Substitutions in a minibinder against MsrA

A cysteine on a loop, with a tryptophan and several tyrosines for neighbors, marks the site considered here on peptide methionine sulfoxide reductase MsrA from the Terrabacteria group. Variants of a helical, 79-residue minibinder against this site were each compared with the best design so far, called the current lead. All structures and binding changes described are the predictions of a computational model, not experimental observations.

Target sequence: MKEIYLAGGCFWGVEAYYKRIDGVVDTEVGYANSRMESPSYKEVCTGRTDAAETVKIIYDEEKITLEEILKALFKVIDPTLINRQGPDIGSQYRSGIYYTDEGDRETIEKFIENVKGDYKMPIATEVMKLENFYEAEEYHQDYLDKNPDGYCHIKL

Starting binder sequence: MKRRSVKELEERYERWLEGDDEIAEELFEEVVDKLERYRDGEVELSEEEREEAMRMARNLARYLAHSEKARELQKRLER

A model of the two together, with the target as the first chain:
Amino acid sequence: MKEIYLAGGCFWGVEAYYKRIDGVVDTEVGYANSRMESPSYKEVCTGRTDAAETVKIIYDEEKITLEEILKALFKVIDPTLINRQGPDIGSQYRSGIYYTDEGDRETIEKFIENVKGDYKMPIATEVMKLENFYEAEEYHQDYLDKNPDGYCHIKL
Amino acid sequence: MKRRSVKELEERYERWLEGDDEIAEELFEEVVDKLERYRDGEVELSEEEREEAMRMARNLARYLAHSEKARELQKRLER
Repeated sequence: MKEIYLAGGCFWGVEAYYKRIDGVVDTEVGYANSRMESPSYKEVCTGRTDAAETVKIIYDEEKITLEEILKALFKVIDPTLINRQGPDIGSQYRSGIYYTDEGDRETIEKFIENVKGDYKMPIATEVMKLENFYEAEEYHQDYLDKNPDGYCHIKL
Repeated sequence: MKRRSVKELEERYERWLEGDDEIAEELFEEVVDKLERYRDGEVELSEEEREEAMRMARNLARYLAHSEKARELQKRLER
């Protein structure tokens, strides 16, 4: 099992999307790369924490590759947008790919290089080592499973 | 319900962010009402005002996601 942390706008939709993908074993939503320890949703909304809404993904690397996971992300977000996705505006809604295994960095960078020519604007998706990840409030976890009619910026 | 301008709603939104948790539901209802009336042609909003009202509504809706009143307001917003 391996892990990767993905930001692609509202984490409700990103989580629901990945839970539907074969090879994804588990998900958790939270706030990544925050300047504040254990920020609340409201604190993140201030923009002062610089946290991104992020989904921790646990996947079986024998069933799905990191490259396939990243392709899946870029199918449903606009990676050229800065500090927004869909109707959601704010730095917490920026896209990002945050790794914990240094060996993944080259794969991610190669993926970005290979797809950048498909876009008219520069890729804005942030690529960096995960600095921290704080679990979001319980009501955010598995939100679209609990609330199938809930808001989703992604076409599922 | 008091019908505030988008600028007045933004000021209350900043107070909510600063810790005034008690206004969240009323503020969300005010923002949803503004957006509904815009959709129905009863008020005019600039593009900037529409985007700001929607930003406030979406962040408030998600903050209040476990409230029954907020879920009803969310459905009105999505109508």

In the first trial, R55K seemed to help predicted binding. On the binder's third helix, Arg55 had rested against target Ile89, whereas the lysine kept the positive charge but only grazed that residue. The contacts did not explain the gain. This variant became the current lead.

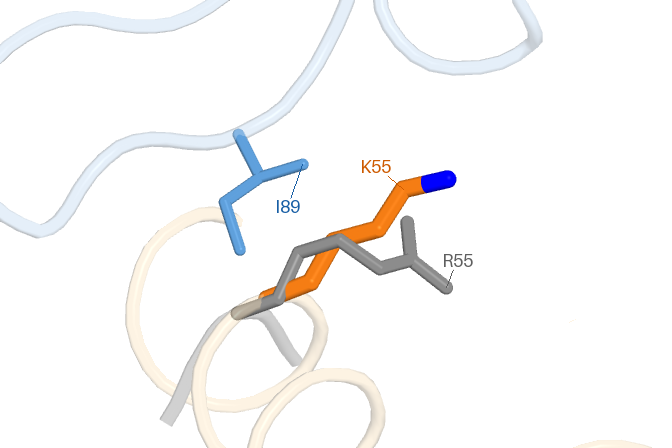
R55K is shown beside target Ile89, with the old side chain in gray, the new one in orange and the target in blue. Throughout, dashed lines are the polar contacts of just the one model drawn; the description keeps to bonds found in a majority of the models.

As a result of D20E, predicted affinity fell, and the substitution was dropped. Either acid at this binder loop position only brushed target Lys42. Elsewhere, binder Arg62 moved its salt bridge from target Glu53 to Asp88 and settled against target Tyr93, so the cost may have been indirect.

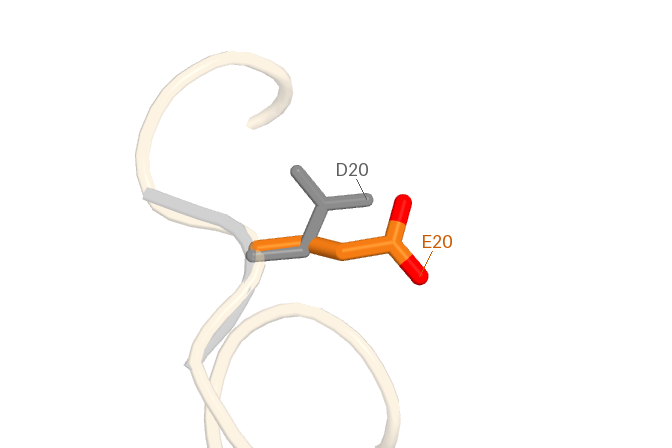
D20E is shown with no target residue near enough to draw.

The variant with E18D and K55A, set against the current lead, was a weaker binder in the model and was set aside. The shorter acid on the first helix kept the salt bridge to target Arg48, and alanine, like lysine, scarcely reached target Ile89. With contacts so similar, neither substitution could be singled out as the cause.

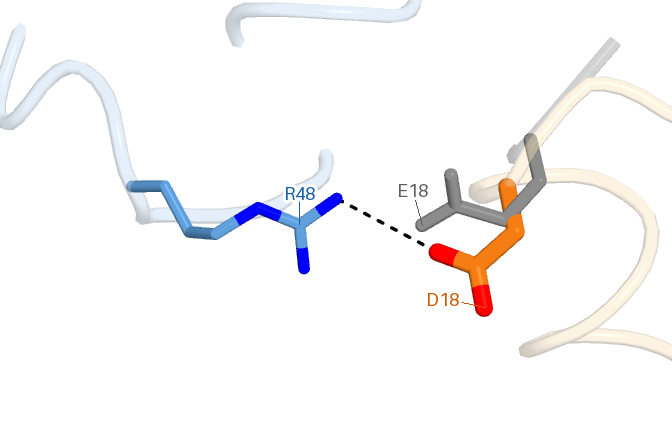
E18D is shown with target Arg48.

A trial of W16T appeared to hurt predicted binding badly. Trp16, on the binder's first helix, had lain against target Lys42 and shared a backbone hydrogen bond with it. With the small, branched threonine, the model could not place the binder reliably, so no new contacts could be read.

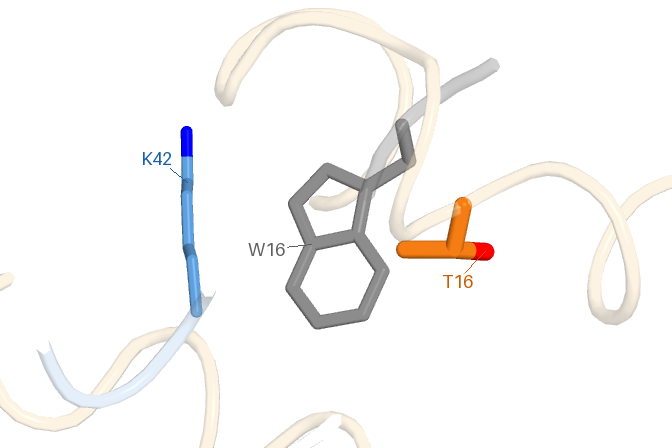
W16T is shown with target Lys42.

With W16Q, much predicted affinity was likewise lost, and the binder's placement was again uncertain. Glutamine is longer than threonine and can donate hydrogen bonds, but neither offers a broad aromatic face to target Lys42. That face was probably what mattered, and binder Trp16 stayed.

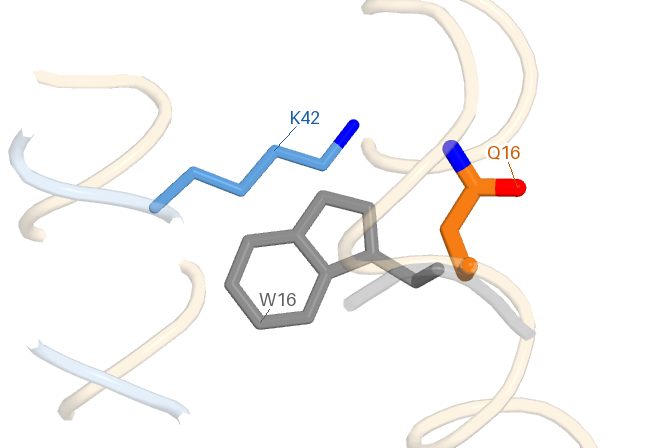
W16Q is shown with target Lys42.

The R71Y variant was modelled as a far weaker binder than the current lead and was discarded. Arg71, on the binder's fourth helix, had skimmed target Tyr143 and Asn147, while the tyrosine leaned on target Asp149. Binder Arg62 also traded target Glu53 for Asp88 and met target Tyr151. A rigid ring may suit the acidic loop poorly, though the contacts did not clearly account for so large a loss.

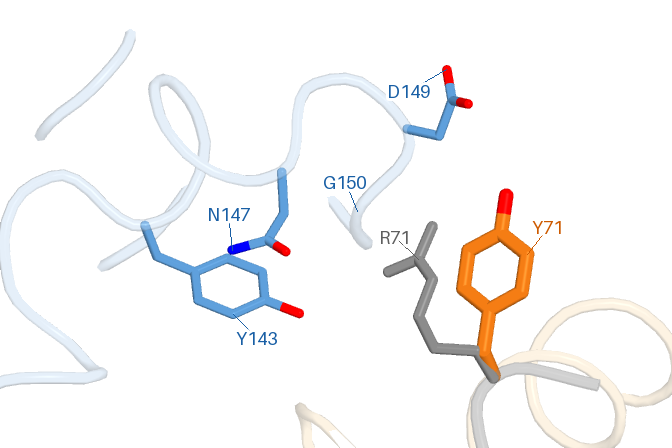
R71Y is shown with target Tyr143, Asn147, Asp149 and Gly150.

Y63G looked binding-neutral in the prediction. Removing this third-helix ring gave up packing against target Tyr41 and Lys42, leaving faint contact with target Tyr41 and Tyr139. Binder Leu17 now reached target Lys42, perhaps compensating. The lead kept Tyr63, although the ring appeared more dispensable than its contacts suggested.

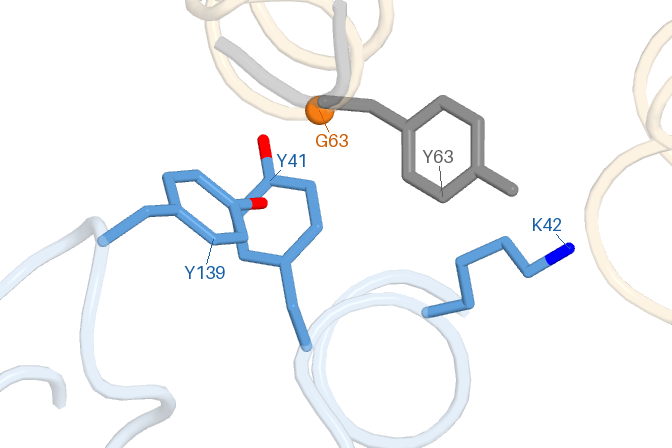
Y63G is shown with target Tyr41, Lys42 and Tyr139.

As a result of E18L and R71K together, predicted affinity was neither gained nor lost, and the lead stood. Binder Glu18's salt bridge to target Arg48 disappeared, and neither new side chain held a lasting contact with the target. The bridge probably contributed little, as is common for charge pairs exposed to water.

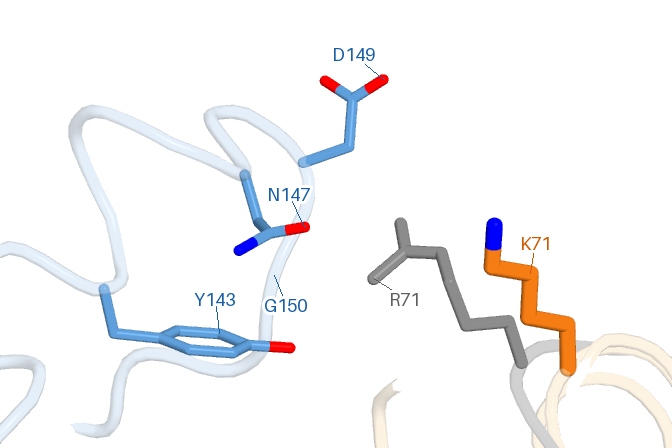
R71K is shown with target Tyr143, Asn147, Asp149 and Gly150.

The variant with R58Y and R62K, set against the current lead, was a stronger predicted binder. On the third helix, binder Arg58 had contacted target Pro87, and Tyr58 engaged both Pro87 and Tyr151, rings that make good partners for an aromatic side chain. Binder Gln74 and Glu78 also came against target Tyr151, and binder Met54 against target Pro87. Binder Lys62 preserved the arginine's contacts with the target: packing against Cys10, Trp12 and Tyr41, a salt bridge to Glu53, a hydrogen bond to Tyr93 and a backbone hydrogen bond with Tyr139. The added packing may explain the gain, but neither substitution was tested alone. Both were carried forward.

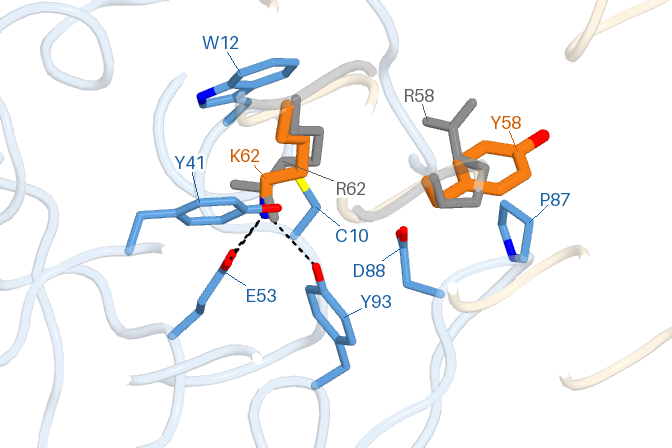
R58Y and R62K are shown with target Cys10, Trp12, Tyr41, Glu53, Pro87, Asp88 and Tyr93.

A61L seemed to help binding in the model. Binder Ala61, on the third helix, had made no stable contact with the target, while leucine was long enough to reach Tyr151, plausibly covering more of that target ring with nonpolar surface. Binder Ala65 gained a backbone hydrogen bond with target Tyr143, and binder Gln74 bonded to the backbone of target Asp149 and rested on Gly150, although binder Glu78 left target Tyr151. Leu61 joined the current lead.

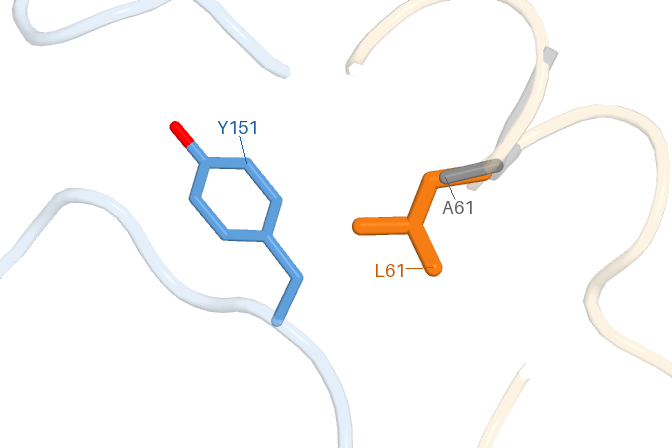
A61L is shown with target Tyr151.

After A65I, predicted affinity was about unchanged, and alanine was retained. In this binder loop, both side chains sat against target Trp12, Tyr139 and Tyr143, but isoleucine lost the backbone hydrogen bond with Tyr143. Binder Lys62 gained target Tyr151 while losing Cys10 and its bond with Tyr139. The extra bulk apparently rearranged contacts without net benefit.

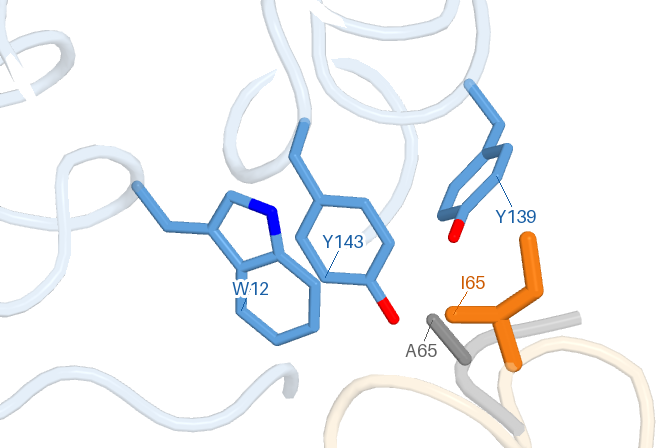
A65I is shown with target Trp12, Tyr139 and Tyr143.

The Y63F variant was computed to bind about as well as the current lead and was not adopted. Phenylalanine lay against target Tyr41 and Lys42 as tyrosine had, and binder His66 picked up target Tyr139. The hydroxyl seemed unnecessary, in keeping with the earlier tolerance of glycine.

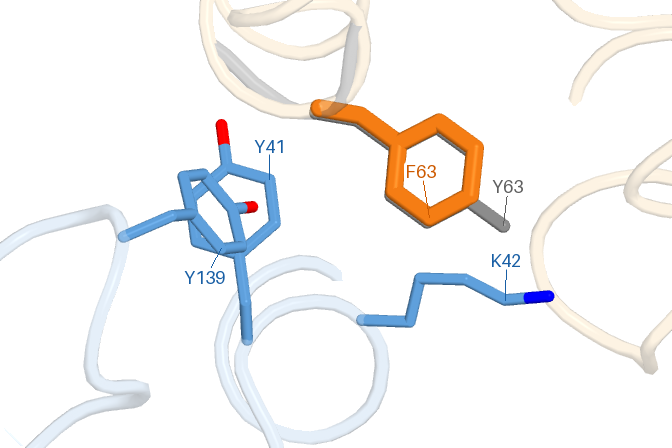
Y63F is shown with target Tyr41, Lys42 and Tyr139.

A trial of K62L appeared to hurt predicted binding. In the current lead, binder Lys62 formed its salt bridge with target Asp88. Leucine still fitted against target Cys10, Trp12 and Tyr41 and added Tyr151, but lost that bridge and the hydrogen bonds with target Tyr93 and Tyr139. A new bond from binder Asn59 to target Gln92 evidently did not make up the difference. The pocket seemed to favor a charged tip on a long nonpolar stem, and lysine stayed.

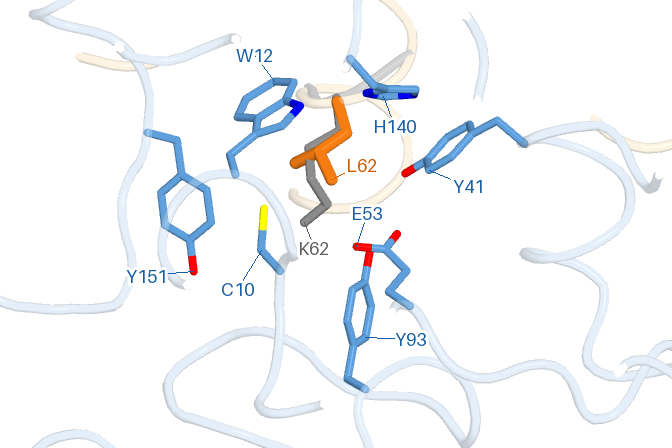
K62L is shown with target Cys10, Trp12, Tyr41, Glu53, Tyr93, His140 and Tyr151.

As a result of Q74I, modelled affinity neither rose nor fell appreciably, leaving the lead in place. On the fourth helix, isoleucine gave up the glutamine's hydrogen bond to the backbone of target Asp149 and its packing against Gly150 and Tyr151. Neighbors may have compensated, since binder Lys75 took over the backbone bond and binder Arg71 bonded to target Tyr143.

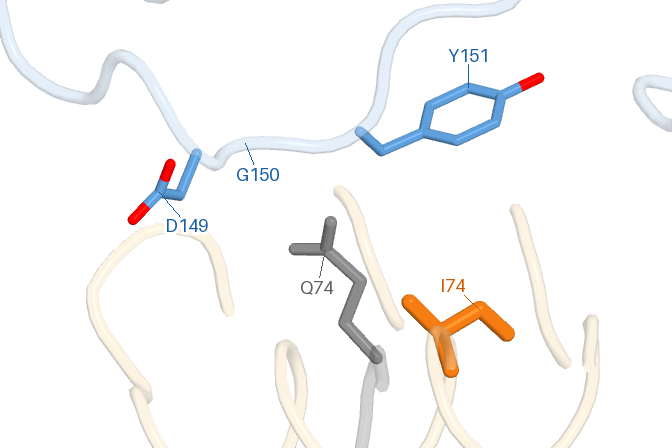
Q74I is shown with target Asp149, Gly150 and Tyr151.

The K55R variant, set against the current lead, was an equivalent binder by prediction, so lysine remained. Arginine restored the closer packing against target Ile89. The earlier advantage of lysine did not reappear, suggesting that the preference depended on the surrounding binder sequence.

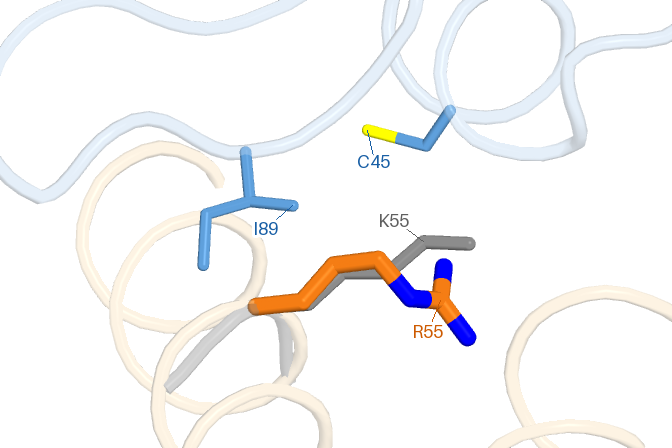
K55R is shown with target Cys45 and Ile89.

Q74T seemed binding-neutral in the model and was not kept. The shorter threonine lost hold of target Asp149 and Gly150 and only grazed Tyr151, while binder Leu61 gained contact with target Trp12. Like the isoleucine result, this implied that the glutamine's contacts were replaceable.

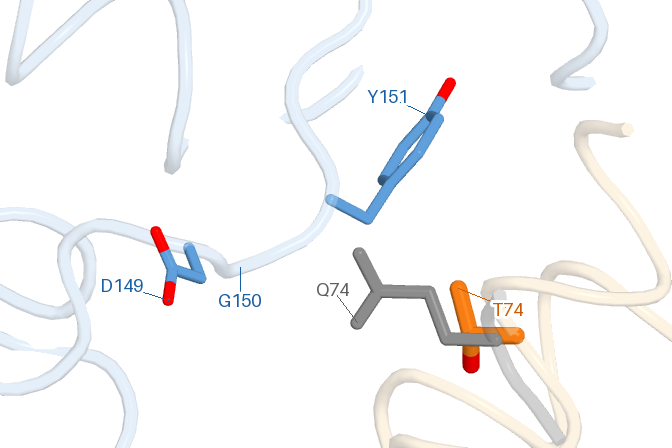
Q74T is shown with target Asp149, Gly150 and Tyr151.

With L17R, predicted affinity dropped sharply. Binder Leu17, on the first helix, had covered target Cys45 and Thr46. Arginine kept contact with Thr46 and bonded to its backbone, but left Cys45 and brought a positive charge near target Arg48. Repulsion and lost nonpolar packing probably outweighed the new bond, and leucine was retained.

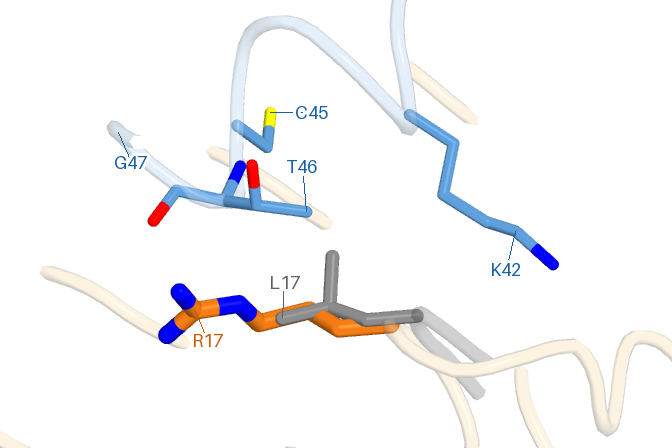
L17R is shown with target Lys42, Cys45, Thr46 and Gly47.

The variant with Y58D and A65I was predicted to bind far more weakly than the current lead and was rejected. Binder Asp58 hydrogen-bonded to target Tyr93, but abandoned Pro87 and Tyr151 and pressed against the like-charged target Asp88. Binder Ile65 kept target Trp12 and Tyr139 but lost Tyr143, and binder Leu61 lost target Tyr151. Because A65I alone had been neutral, the aspartate was the likelier cause, by itself or in combination.

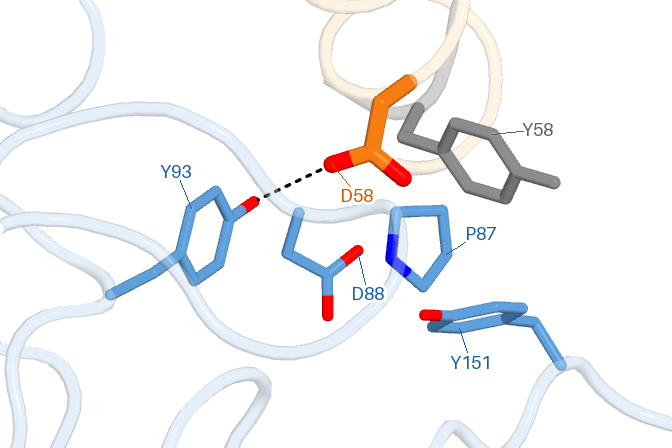
Y58D is shown with target Pro87, Asp88, Tyr93 and Tyr151.

Pairing N59V with K62I appeared to hurt predicted binding severely, and the lead was unchanged. On the third helix, binder Val59 kept its contact with target Cys45 and its backbone bond with Tyr41, and binder Ile62 lay against target Cys10, Trp12, Tyr41 and Tyr151. Neither could hydrogen-bond to target Tyr93 as its predecessor had, and the salt bridge to target Asp88 vanished. Removing these polar partners probably caused the loss, though each substitution's share was unresolved.

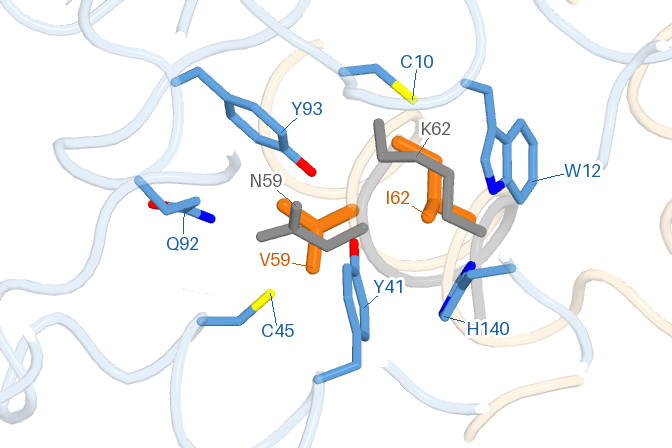
N59V and K62I are shown with target Cys10, Trp12, Tyr41, Cys45, Gln92, Tyr93 and His140.

The best design overall carried R55K, R58Y, A61L and R62K. It was predicted to bind far better than the start, with a confidently modelled interface.

Final binder sequence: MKRRSVKELEERYERWLEGDDEIAEELFEEVVDKLERYRDGEVELSEEEREEAMKMAYNLLKYLAHSEKARELQKRLER

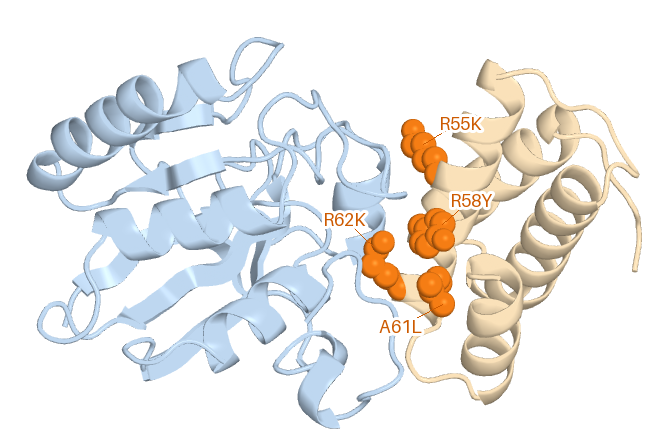
The whole final complex is shown with the target in pale blue, the binder in pale orange and the side chains that differ from the start as orange spheres.

Against this target, the predictions favored a third helix that combined packing with well-placed polar groups. Binder position 62 did best with a long, positive side chain that lay against target Cys10, Trp12 and Tyr41 while reaching Tyr93 and a nearby acid, with binder Asn59 also bonding to that tyrosine. An aromatic ring at binder position 58 and leucine at 61 suited the target surface formed by Pro87 and Tyr151. On the first helix, the predictions favored tryptophan at 16 against target Lys42 and leucine at 17 over target Cys45 and Thr46. Alanine sufficed at binder position 65, and positions 63 and 74 tolerated quite different side chains.

The changes to avoid in the binder, according to the model, were smaller polar residues at 16, positive charge at 17 near target Arg48, negative charge at 58 near target Asp88, and purely nonpolar side chains at 62, alone or together with 59. Glutamate at 20 and tyrosine at 71 were also disfavored, for reasons the contacts left unclear.